# Tuning an antibody Fv against a Rhodanobacteraceae antitoxin domain protein

The starting design was an antibody Fv set against a mostly helical face of the antitoxin Xre/MbcA/ParS-like toxin-binding domain-containing protein from Rhodanobacteraceae.

Target: MAVGIMRRIANLAHGIEPNRQAVWEWIHNTPIEEFDGRTALELVFDGQGERVVSLLEDILARREG

Starting Fv: VH: EVQLVESGAEVKKPGSSVKVSCKASGYTFSSYFMHWVRQAPGQGLEWMGGIYPGSGVTYYAQKFQGRVTITADESTSTAYMELSSLRSEDTAVYYCARLPLRSDELDAVWGQGTTVTVSS VL: QSALTQPASVSGSLGQSVTISCTGTSSGVGFLFFVSWYQQHPGKAPNLMIYESTRPSGVSNRFSGSKSGNTASLTISGLQAEDEADYYCSSFTEDDFQVFGGGTKLTVL

The predicted pose of the binder on its target:
């Protein structure tokens, strides 16, 4: 079974931010400048959730490196 | 004026399929996610899934995965929901809806509902 | 099984206030943070009353929404006969992009 895009985003964000409420507040409320101020939630509903996944993966890679 | 107009009532036999249409007007159809929500008689609202017409990307509720197919035709500004392998418990009113994702864009619009009756 | 729990019914007298609760019930799944409220009269489609704590244009200021912890509340003040309806909360989960509570029937006495 493939993990849904929203769960993938939440899991990646949780790897950066251990507070689950803060993760969901980020997903719903935080404008992302790179994506013209759209939130992660909006990008998912627009079918562009993979762009959010890539952003979070890049952040995680830098922290691990 | 933003409107969602659904197709007419359907009576179906168990094991068949139904396809409900939802024609949008008064807004840019391709730019807003379209939800499908059903309501069995005397029961609550149940989300089925939806589509972003501009990309054709779909999402389905886990309960309906494998039985529901949602599509959109940008040229006619019409979304479709097809439910297969119908059972009596699929008897319900089926709504299309545009629902808000932000507190500064609160234009929620619902279709009038399509009654689907599944009986022998 | 809804991830959101509402009382089956509430009642209040004309002119009084009532509060309808909506509590997240998901253990080990995503936390339900953002709640909308819909009103539905018999035979009609639902109507958005509150998104978070914001009222859409045209919705009476007698309706207000609030949230504390994992519980959201819809408060209706100055009850009128027309407020008699079913009320649904709605939010998101990690797996379903929309989920509705089971609904609350409001009776105006």
């Amino acid at each position: 079974m493939a993990v849904g895009i929203m769960r993938r985003i939440a899991n990646l964000a949780h790897g950066i931010e251990p507070n689950r409420q803060a993760v969901w507040e980020w997903i719903h409320n935080t404008p992302i400048e790179e994506f013209d101020g759209r939130t992660a939630l909006e990008l998912v509903f627009d079918g562009q959730g993979e762009r959010v996944v890539s952003l979070l993966e890049d952040i995680l890679a830098r922290r691990e490196g | 004026e933003v409107q969602l107009v659904e197709s007419g009532a359907e009576v179906k036999k168990p094991g068949s399929s139904v396809k409900v249409s939802c024609k949008a007007s008064g807004y840019t159809f391709s730019s807003y996610f379209m939800h499908w929500v059903r309501q069995a008689p005397g029961q609550g609202l149940e989300w089925m899934g939806g589509i972003y017409p501009g990309s054709g990307v779909t999402y389905y509720a886990q309960k309906f995965q494998g039985r529901v197919t949602i599509t959109a035709d940008e040229s006619t500004s019409t979304a479709y929901m097809e439910l297969s392998s119908l059972r009596s418990e699929d008897t319900a009113v089926y709504y299309c809806a545009r629902l808000p994702l932000r507190s500064d864009e609160l234009d929620a619009v619902w279709g009038q509902g399509t009654t689907v009756t599944v009986s022998s | 099984q809804s991830a959101l729990t509402q009382p089956a019914s509430v009642s209040g007298s004309l002119g009084q206030s009532v509060t309808i609760s909506c509590t997240g019930t998901s253990s080990g799944v995503g936390f339900l943070f953002f709640v909308s409220w819909y009103q539905q009269h018999p035979g009609k489609a639902p109507n958005l009353m509150i998104y978070e704590s914001t009222r859409p244009s045209g919705v009476s200021n007698r309706f207000s929404g609030s949230k504390s912890g994992n519980t959201a509340s819809l408060t209706i003040s100055g009850l009128q006969a027309e407020d008699e309806a079913d009320y649904y909360c709605s939010s998101f989960t990690e797996d379903d992009f929309q989920v509705f509570g089971g609904g609350t029937k409001l009776t105006v006495l």

Binding was never measured, so every structure and outcome here is a computed prediction. H: and L: mark the binder's heavy and light chains, unprefixed residues are the target's, and numbering is sequential along each chain.

H:F33, H:L101, L:F92 and L:F97 surrounded F45, with CDR-H2 alongside at V44, D46 and G47. CDR-L1 faced the helix carrying W24 and H28. Salt bridges linked H:R102 to E42, and L:E94 and L:D95 to R7. This design was the first lead.

## R to K at H:102, G to N at L:30, Y to L at L:51

H:R102 lay against E42, L:G30 grazed W24, and L:Y51 hydrogen-bonded to H28. The swaps gave a predicted loss. Lysine kept the salt bridge without the packing, and neither new light-chain residue held a contact, so thinner coverage of E42 and H28 may explain it.

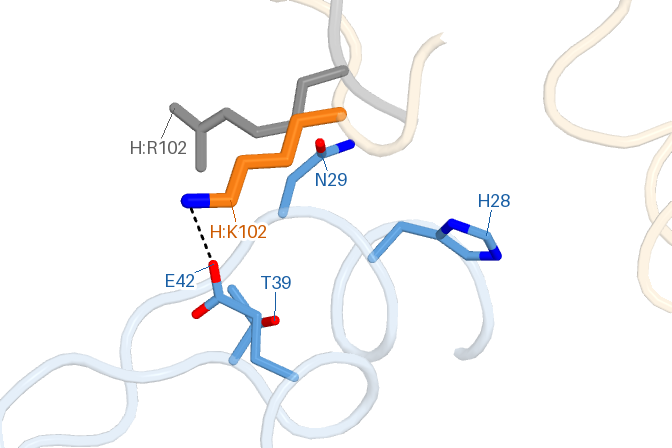
R to K at H:102 near H28, N29, T39 and E42, with the old binder overlaid on the new pose (old side chain gray, new orange, target blue). The close-ups each come from a single predicted structure, whose polar contacts are dashed; the text counts only contacts that most of the models share.

## S to N at H:55, V to F at L:29, F to M at L:33

H:S55 only brushed D46 and G47, while L:V29 and L:F33 had no stable contacts. A predicted gain made this variant the current lead. H:N55 hydrogen-bonded to the D46 and G47 backbone, L:F29 met R20 and W24, and L:M33 met W24 and E25. Engaging these underused positions probably helped, though their contributions could not be separated.

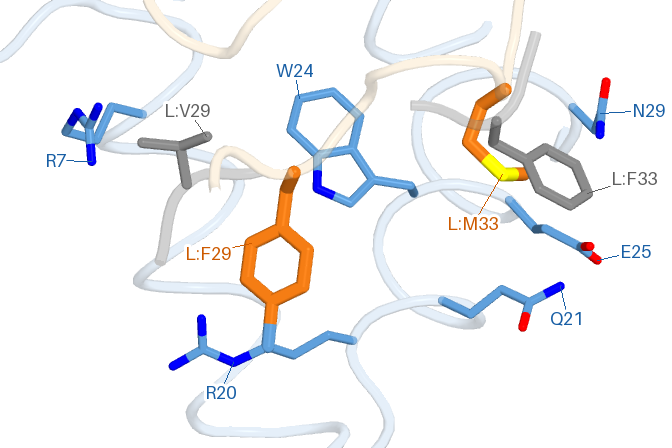
F to M at L:33 and V to F at L:29, with R20, Q21, W24 and E25.

## F to R at H:33, Y to W at H:59, D to E at L:95

H:F33 touched F45, H:Y59 covered I5 and V44 and hydrogen-bonded to the V44 backbone, and L:D95 paired with R7. The predicted loss was large. No reliable pose emerged, so blaming a charge beside F45 or extra bulk near V44 would be a guess.

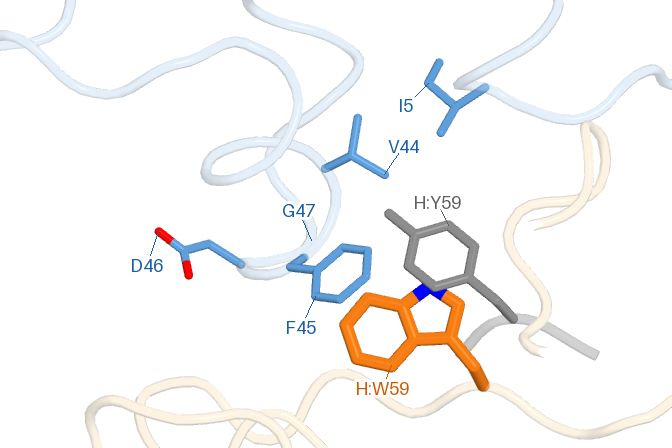
Y to W at H:59, with I5, V44 and F45.

## F to L at H:33, E to P at H:105, F to S at L:34

The phenylalanines rested on F45 and H28 respectively, and H:E105 had no lasting contact. This variant showed a predicted loss, although H:L33 still touched F45, L:S34 hydrogen-bonded to H28, and CDR-H3 added contacts with T39 and E42. The contacts did not explain the result; a smaller surface against F45 or proline's rigidity might.

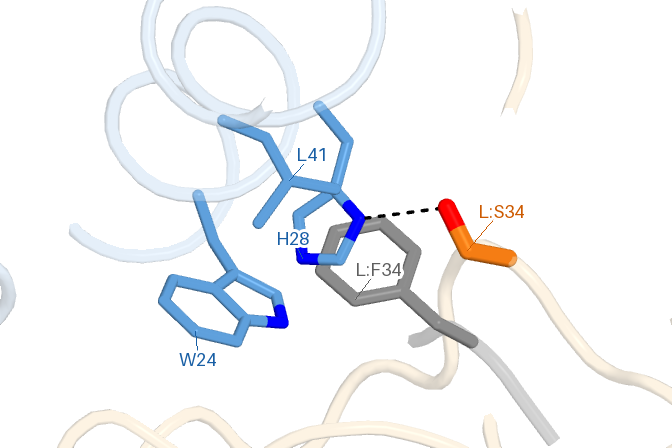
F to S at L:34, with W24, H28 and L41.

## T to D at L:93

L:T93 made no consistent target contact. Swapping T to D at position L:93 brought a predicted gain and was carried forward. Aspartate also stayed off the target, but H:L101 gained a backbone hydrogen bond to H28, L:Y51 leaned on H28, and L:M33 reached Q21. The effect was presumably indirect, perhaps through loop positioning.

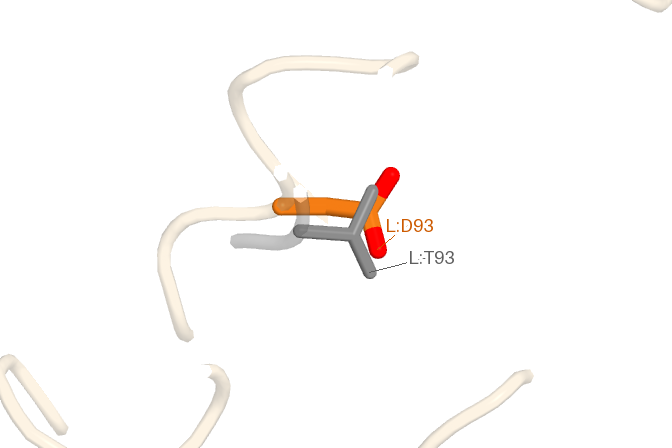
T to D at L:93, with no target residue near enough to draw.

## Y to M at H:59

H:Y59 sat on I5 and V44, hydrogen-bonding to the latter's backbone. This swap alone caused a large predicted loss. Methionine touched F45 instead, and H:H35 lost its F45 contact. A flexible thioether apparently could not replace a flat ring with a hydroxyl.

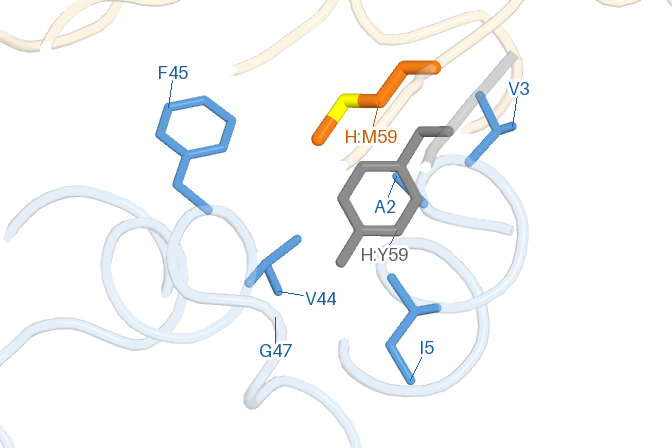
Y to M at H:59, with I5, V44, F45 and G47.

## Y to L at H:52, R to Y at H:102, G to W at L:30

H:Y52 lay on D46, H:R102 paired with E42, and L:G30 skimmed R20. A large predicted loss followed, with no dependable pose to inspect. Removing the charge opposite E42 was one plausible cause, and forcing tryptophan into a glycine position was another.

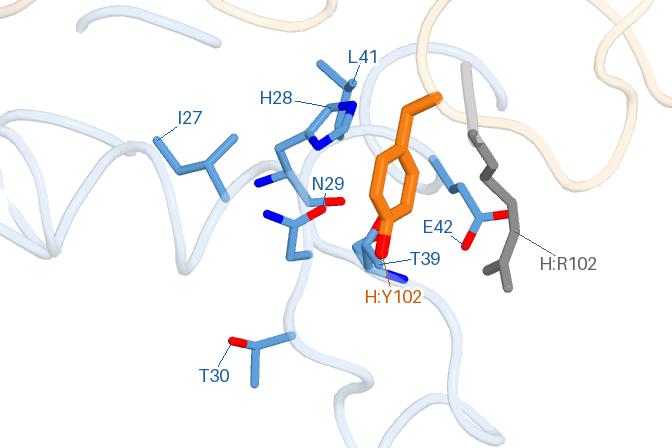
R to Y at H:102 near H28, T39, L41 and E42, with the variant overlaid on the earlier pose.

## V to A at H:57, Y to W at H:59, L to F at H:101

H:V57 touched G47, H:Y59 held I5 and V44, and H:L101 nestled among L41, E42 and F45 while its backbone bonded to H28. The result was a large predicted loss, and the Fv could not be placed with confidence. Both variants containing H:W59 had now lost their pose, which cast suspicion on it without isolating it.

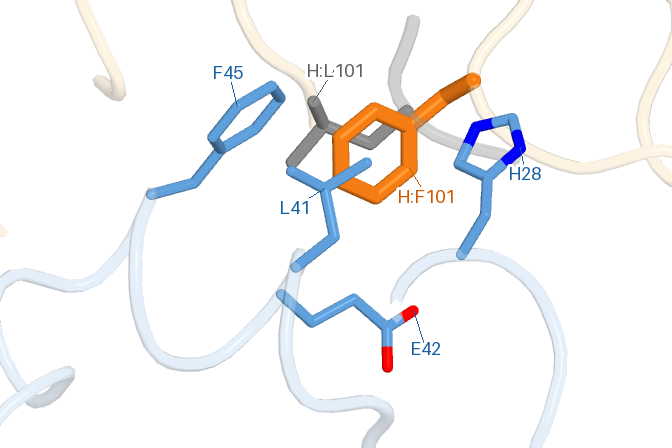
L to F at H:101, with H28, L41, E42 and F45.

## L to W at H:101, F to Y at L:34, E to W at L:94

H:L101 contacted H28, L41, E42 and F45, L:F34 covered W24 and H28, and L:E94 touched W24 and paired with R7. Together the swaps produced a predicted loss.

L:W94 spread over M6, A10, W24, I27 and H28 but gave up the salt bridge. H:W101 and L:Y34 both met F45, which lost contact with H:F33 and H:H35. The bigger side chains may have displaced better-fitting ones.

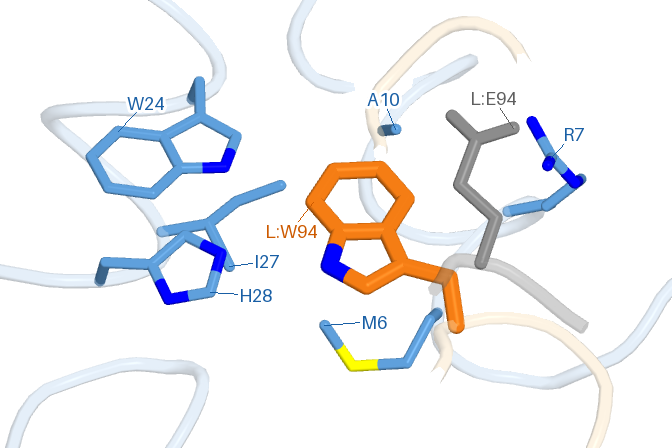
E to W at L:94, with M6, R7, A10, W24, I27 and H28.

## V to T at H:57

H:V57 rested against G47. With threonine there, the prediction was essentially unchanged, and the current lead kept valine. Threonine made the same contact, suggesting that a small branched shape sufficed, with or without a hydroxyl.

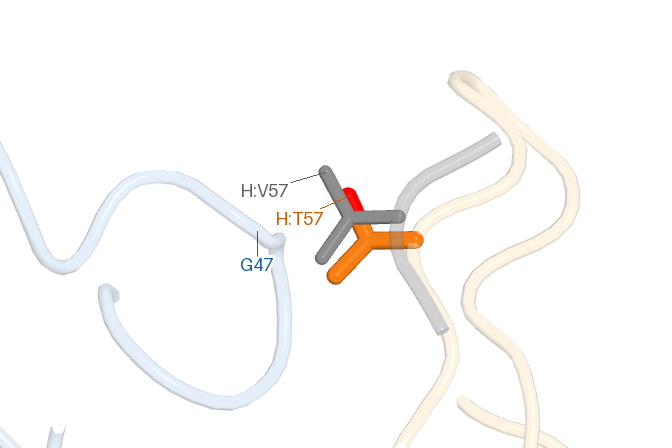
V to T at H:57, beside G47.

## E to I at H:105, F to Y at L:31, F to S at L:34

H:E105 sat near the like-charged E42, L:F31 had no persistent contact, and L:F34 covered W24 and H28. This combination earned a predicted gain and became the current lead.

L:Y31 settled against R20, Q21 and W24, with a backbone hydrogen bond to W24, and L:S34 bonded to H28. H:I105 made no contact but probably relieved repulsion at E42, which now hydrogen-bonded with H:S103. An earlier variant had also installed L:S34 and removed H:E105, yet lost, so the accompanying residues seemed to matter.

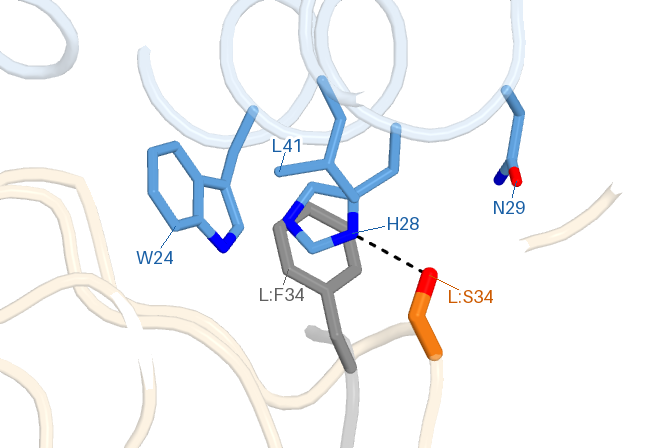
F to S at L:34, with W24, H28, N29 and L41.

## F to N at H:33

H:F33 pressed against F45. Asparagine here led to a large predicted loss. It still touched F45, but H:H35 lost F45, H:N55 lost its bond to G47, and H:Y59 left I5. A small polar amide likely supported this hydrophobic patch poorly.

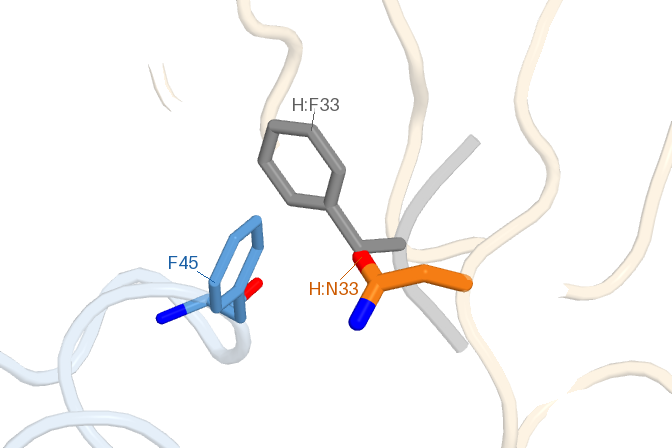
F to N at H:33, beside F45.

## R to Y at H:102, G to K at L:28, F to V at L:97

H:R102 engaged the G37 backbone, T39 and E42, L:G28 grazed R20, and L:F97 spanned I5, M6, V44 and F45. The variant suffered a large predicted loss. The pose shifted and none of the new residues held a contact, probably because a salt bridge and a hydrophobic anchor disappeared together.

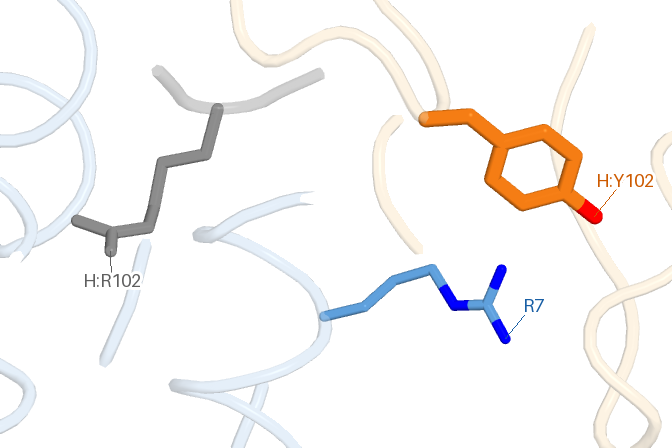
R to Y at H:102, with R7 drawn and the old binder overlaid on the new pose.

## Y to F at H:52

H:Y52 lay against D46. Removing its hydroxyl was predicted to be about neutral, and tyrosine stayed. Phenylalanine kept the contact, so the ring appeared to do the work.

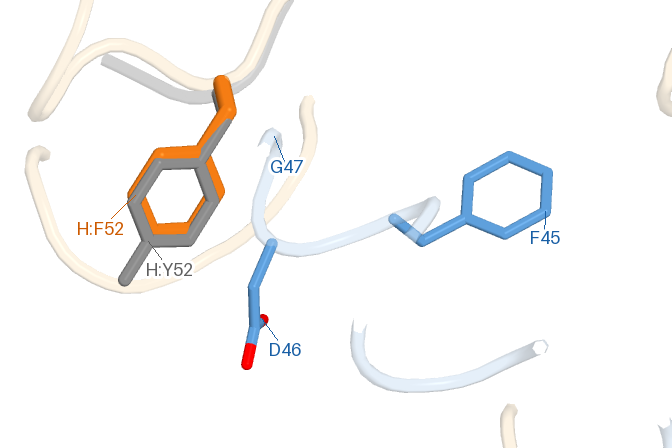
Y to F at H:52, with F45, D46 and G47.

## H to L at H:35, F to H at L:29, M to F at L:33

H:H35 touched F45, L:F29 sat among A10, H14, R20, V23 and W24, and L:M33 covered W24, E25 and H28. The swaps ended in a large predicted loss. L:F33 kept methionine's partners, but H:L35 fell away from F45, L:H29 retained only W24, and L:Y31 let go of W24. The smaller, more polar histidine probably filled phenylalanine's niche badly, though it was not tested alone.

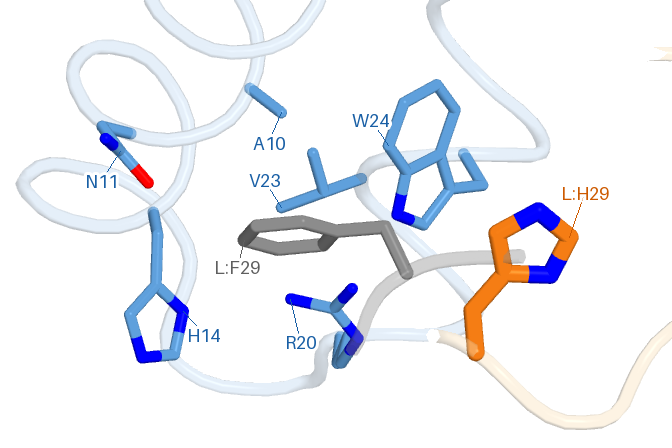
F to H at L:29, with A10, H14, R20, V23 and W24.

## S to L at L:34

L:S34 hydrogen-bonded to H28. Leucine gave a large predicted loss. It only brushed H28 and L41, while other residues lost contacts with F45, T39 and A10. Since phenylalanine had been accommodated earlier, size alone seemed an unlikely cause; leucine supplied neither serine's hydrogen bond nor a ring against H28.

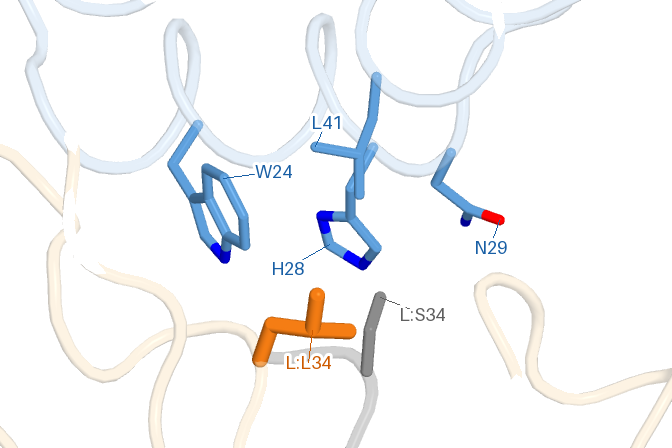
S to L at L:34, with W24, H28, N29 and L41.

## N to Q at H:55, F to P at L:92, D to G at L:95

H:N55 bonded to the D46 and G47 backbone, L:F92 touched H28, L41 and F45, and L:D95 paired with R7. The predicted loss was large. Glutamine dropped the hydrogen bonds, proline missed F45, and glycine released R7. Any of these could have contributed, as could the broken salt bridge between H:R102 and E42.

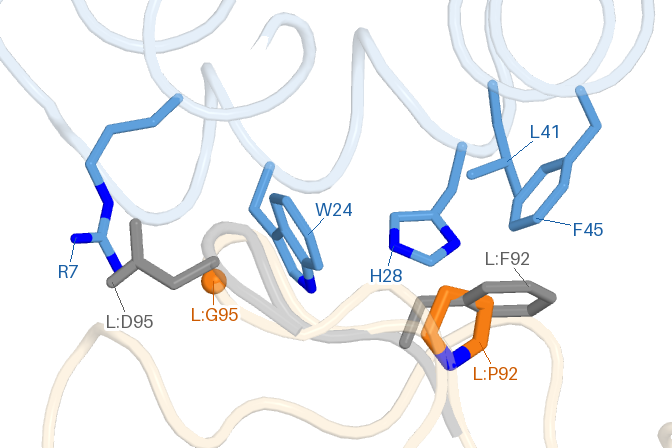
F to P at L:92 and D to G at L:95, with R7, W24, H28, L41 and F45.

## The final design and what this target favors

The best design carried S to N at H:55, E to I at H:105, V to F at L:29, F to Y at L:31, F to M at L:33, F to S at L:34 and T to D at L:93. It showed a large predicted gain over the start, with a confidently modelled interface.

Final Fv: VH: EVQLVESGAEVKKPGSSVKVSCKASGYTFSSYFMHWVRQAPGQGLEWMGGIYPGNGVTYYAQKFQGRVTITADESTSTAYMELSSLRSEDTAVYYCARLPLRSDILDAVWGQGTTVTVSS VL: QSALTQPASVSGSLGQSVTISCTGTSSGFGYLMSVSWYQQHPGKAPNLMIYESTRPSGVSNRFSGSKSGNTASLTISGLQAEDEADYYCSSFDEDDFQVFGGGTKLTVL

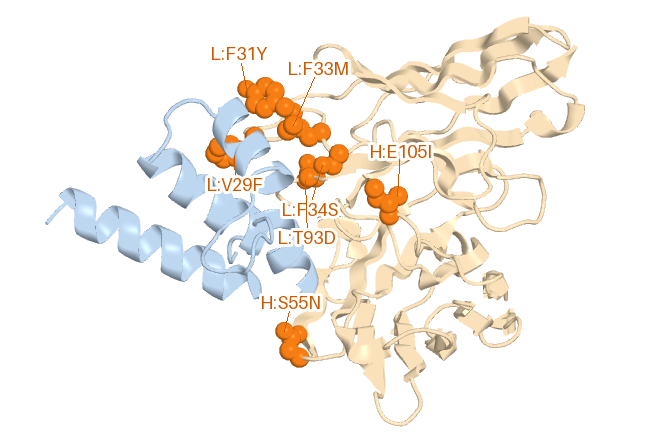
The final complex, with the target pale blue, the binder pale orange and side chains changed from the start as orange spheres.

The predictions favored a largely hydrophobic collar around V44 and F45, built from H:F33, H:H35, H:Y59, H:L101, L:F92 and L:F97. Single swaps made the clearest case for phenylalanine at H:33 and tyrosine at H:59. Around W24 they favored L:F29, L:Y31 and L:M33, although these arrived in combinations.

The preferred polar partners were H:N55 for the D46 and G47 backbone, L:S34 for H28, H:R102 and H:S103 for E42, and acids at L:94 and L:95 for R7. The best design had no charge at H:105, and aspartate at L:93 helped without touching the target. H:52 tolerated phenylalanine, and H:57 threonine.

The predictions argued directly against asparagine at H:33, methionine at H:59 and leucine at L:34. More tentatively, they disfavored crowding the V44 and F45 patch with larger rings or giving up the salt bridges to R7 and E42.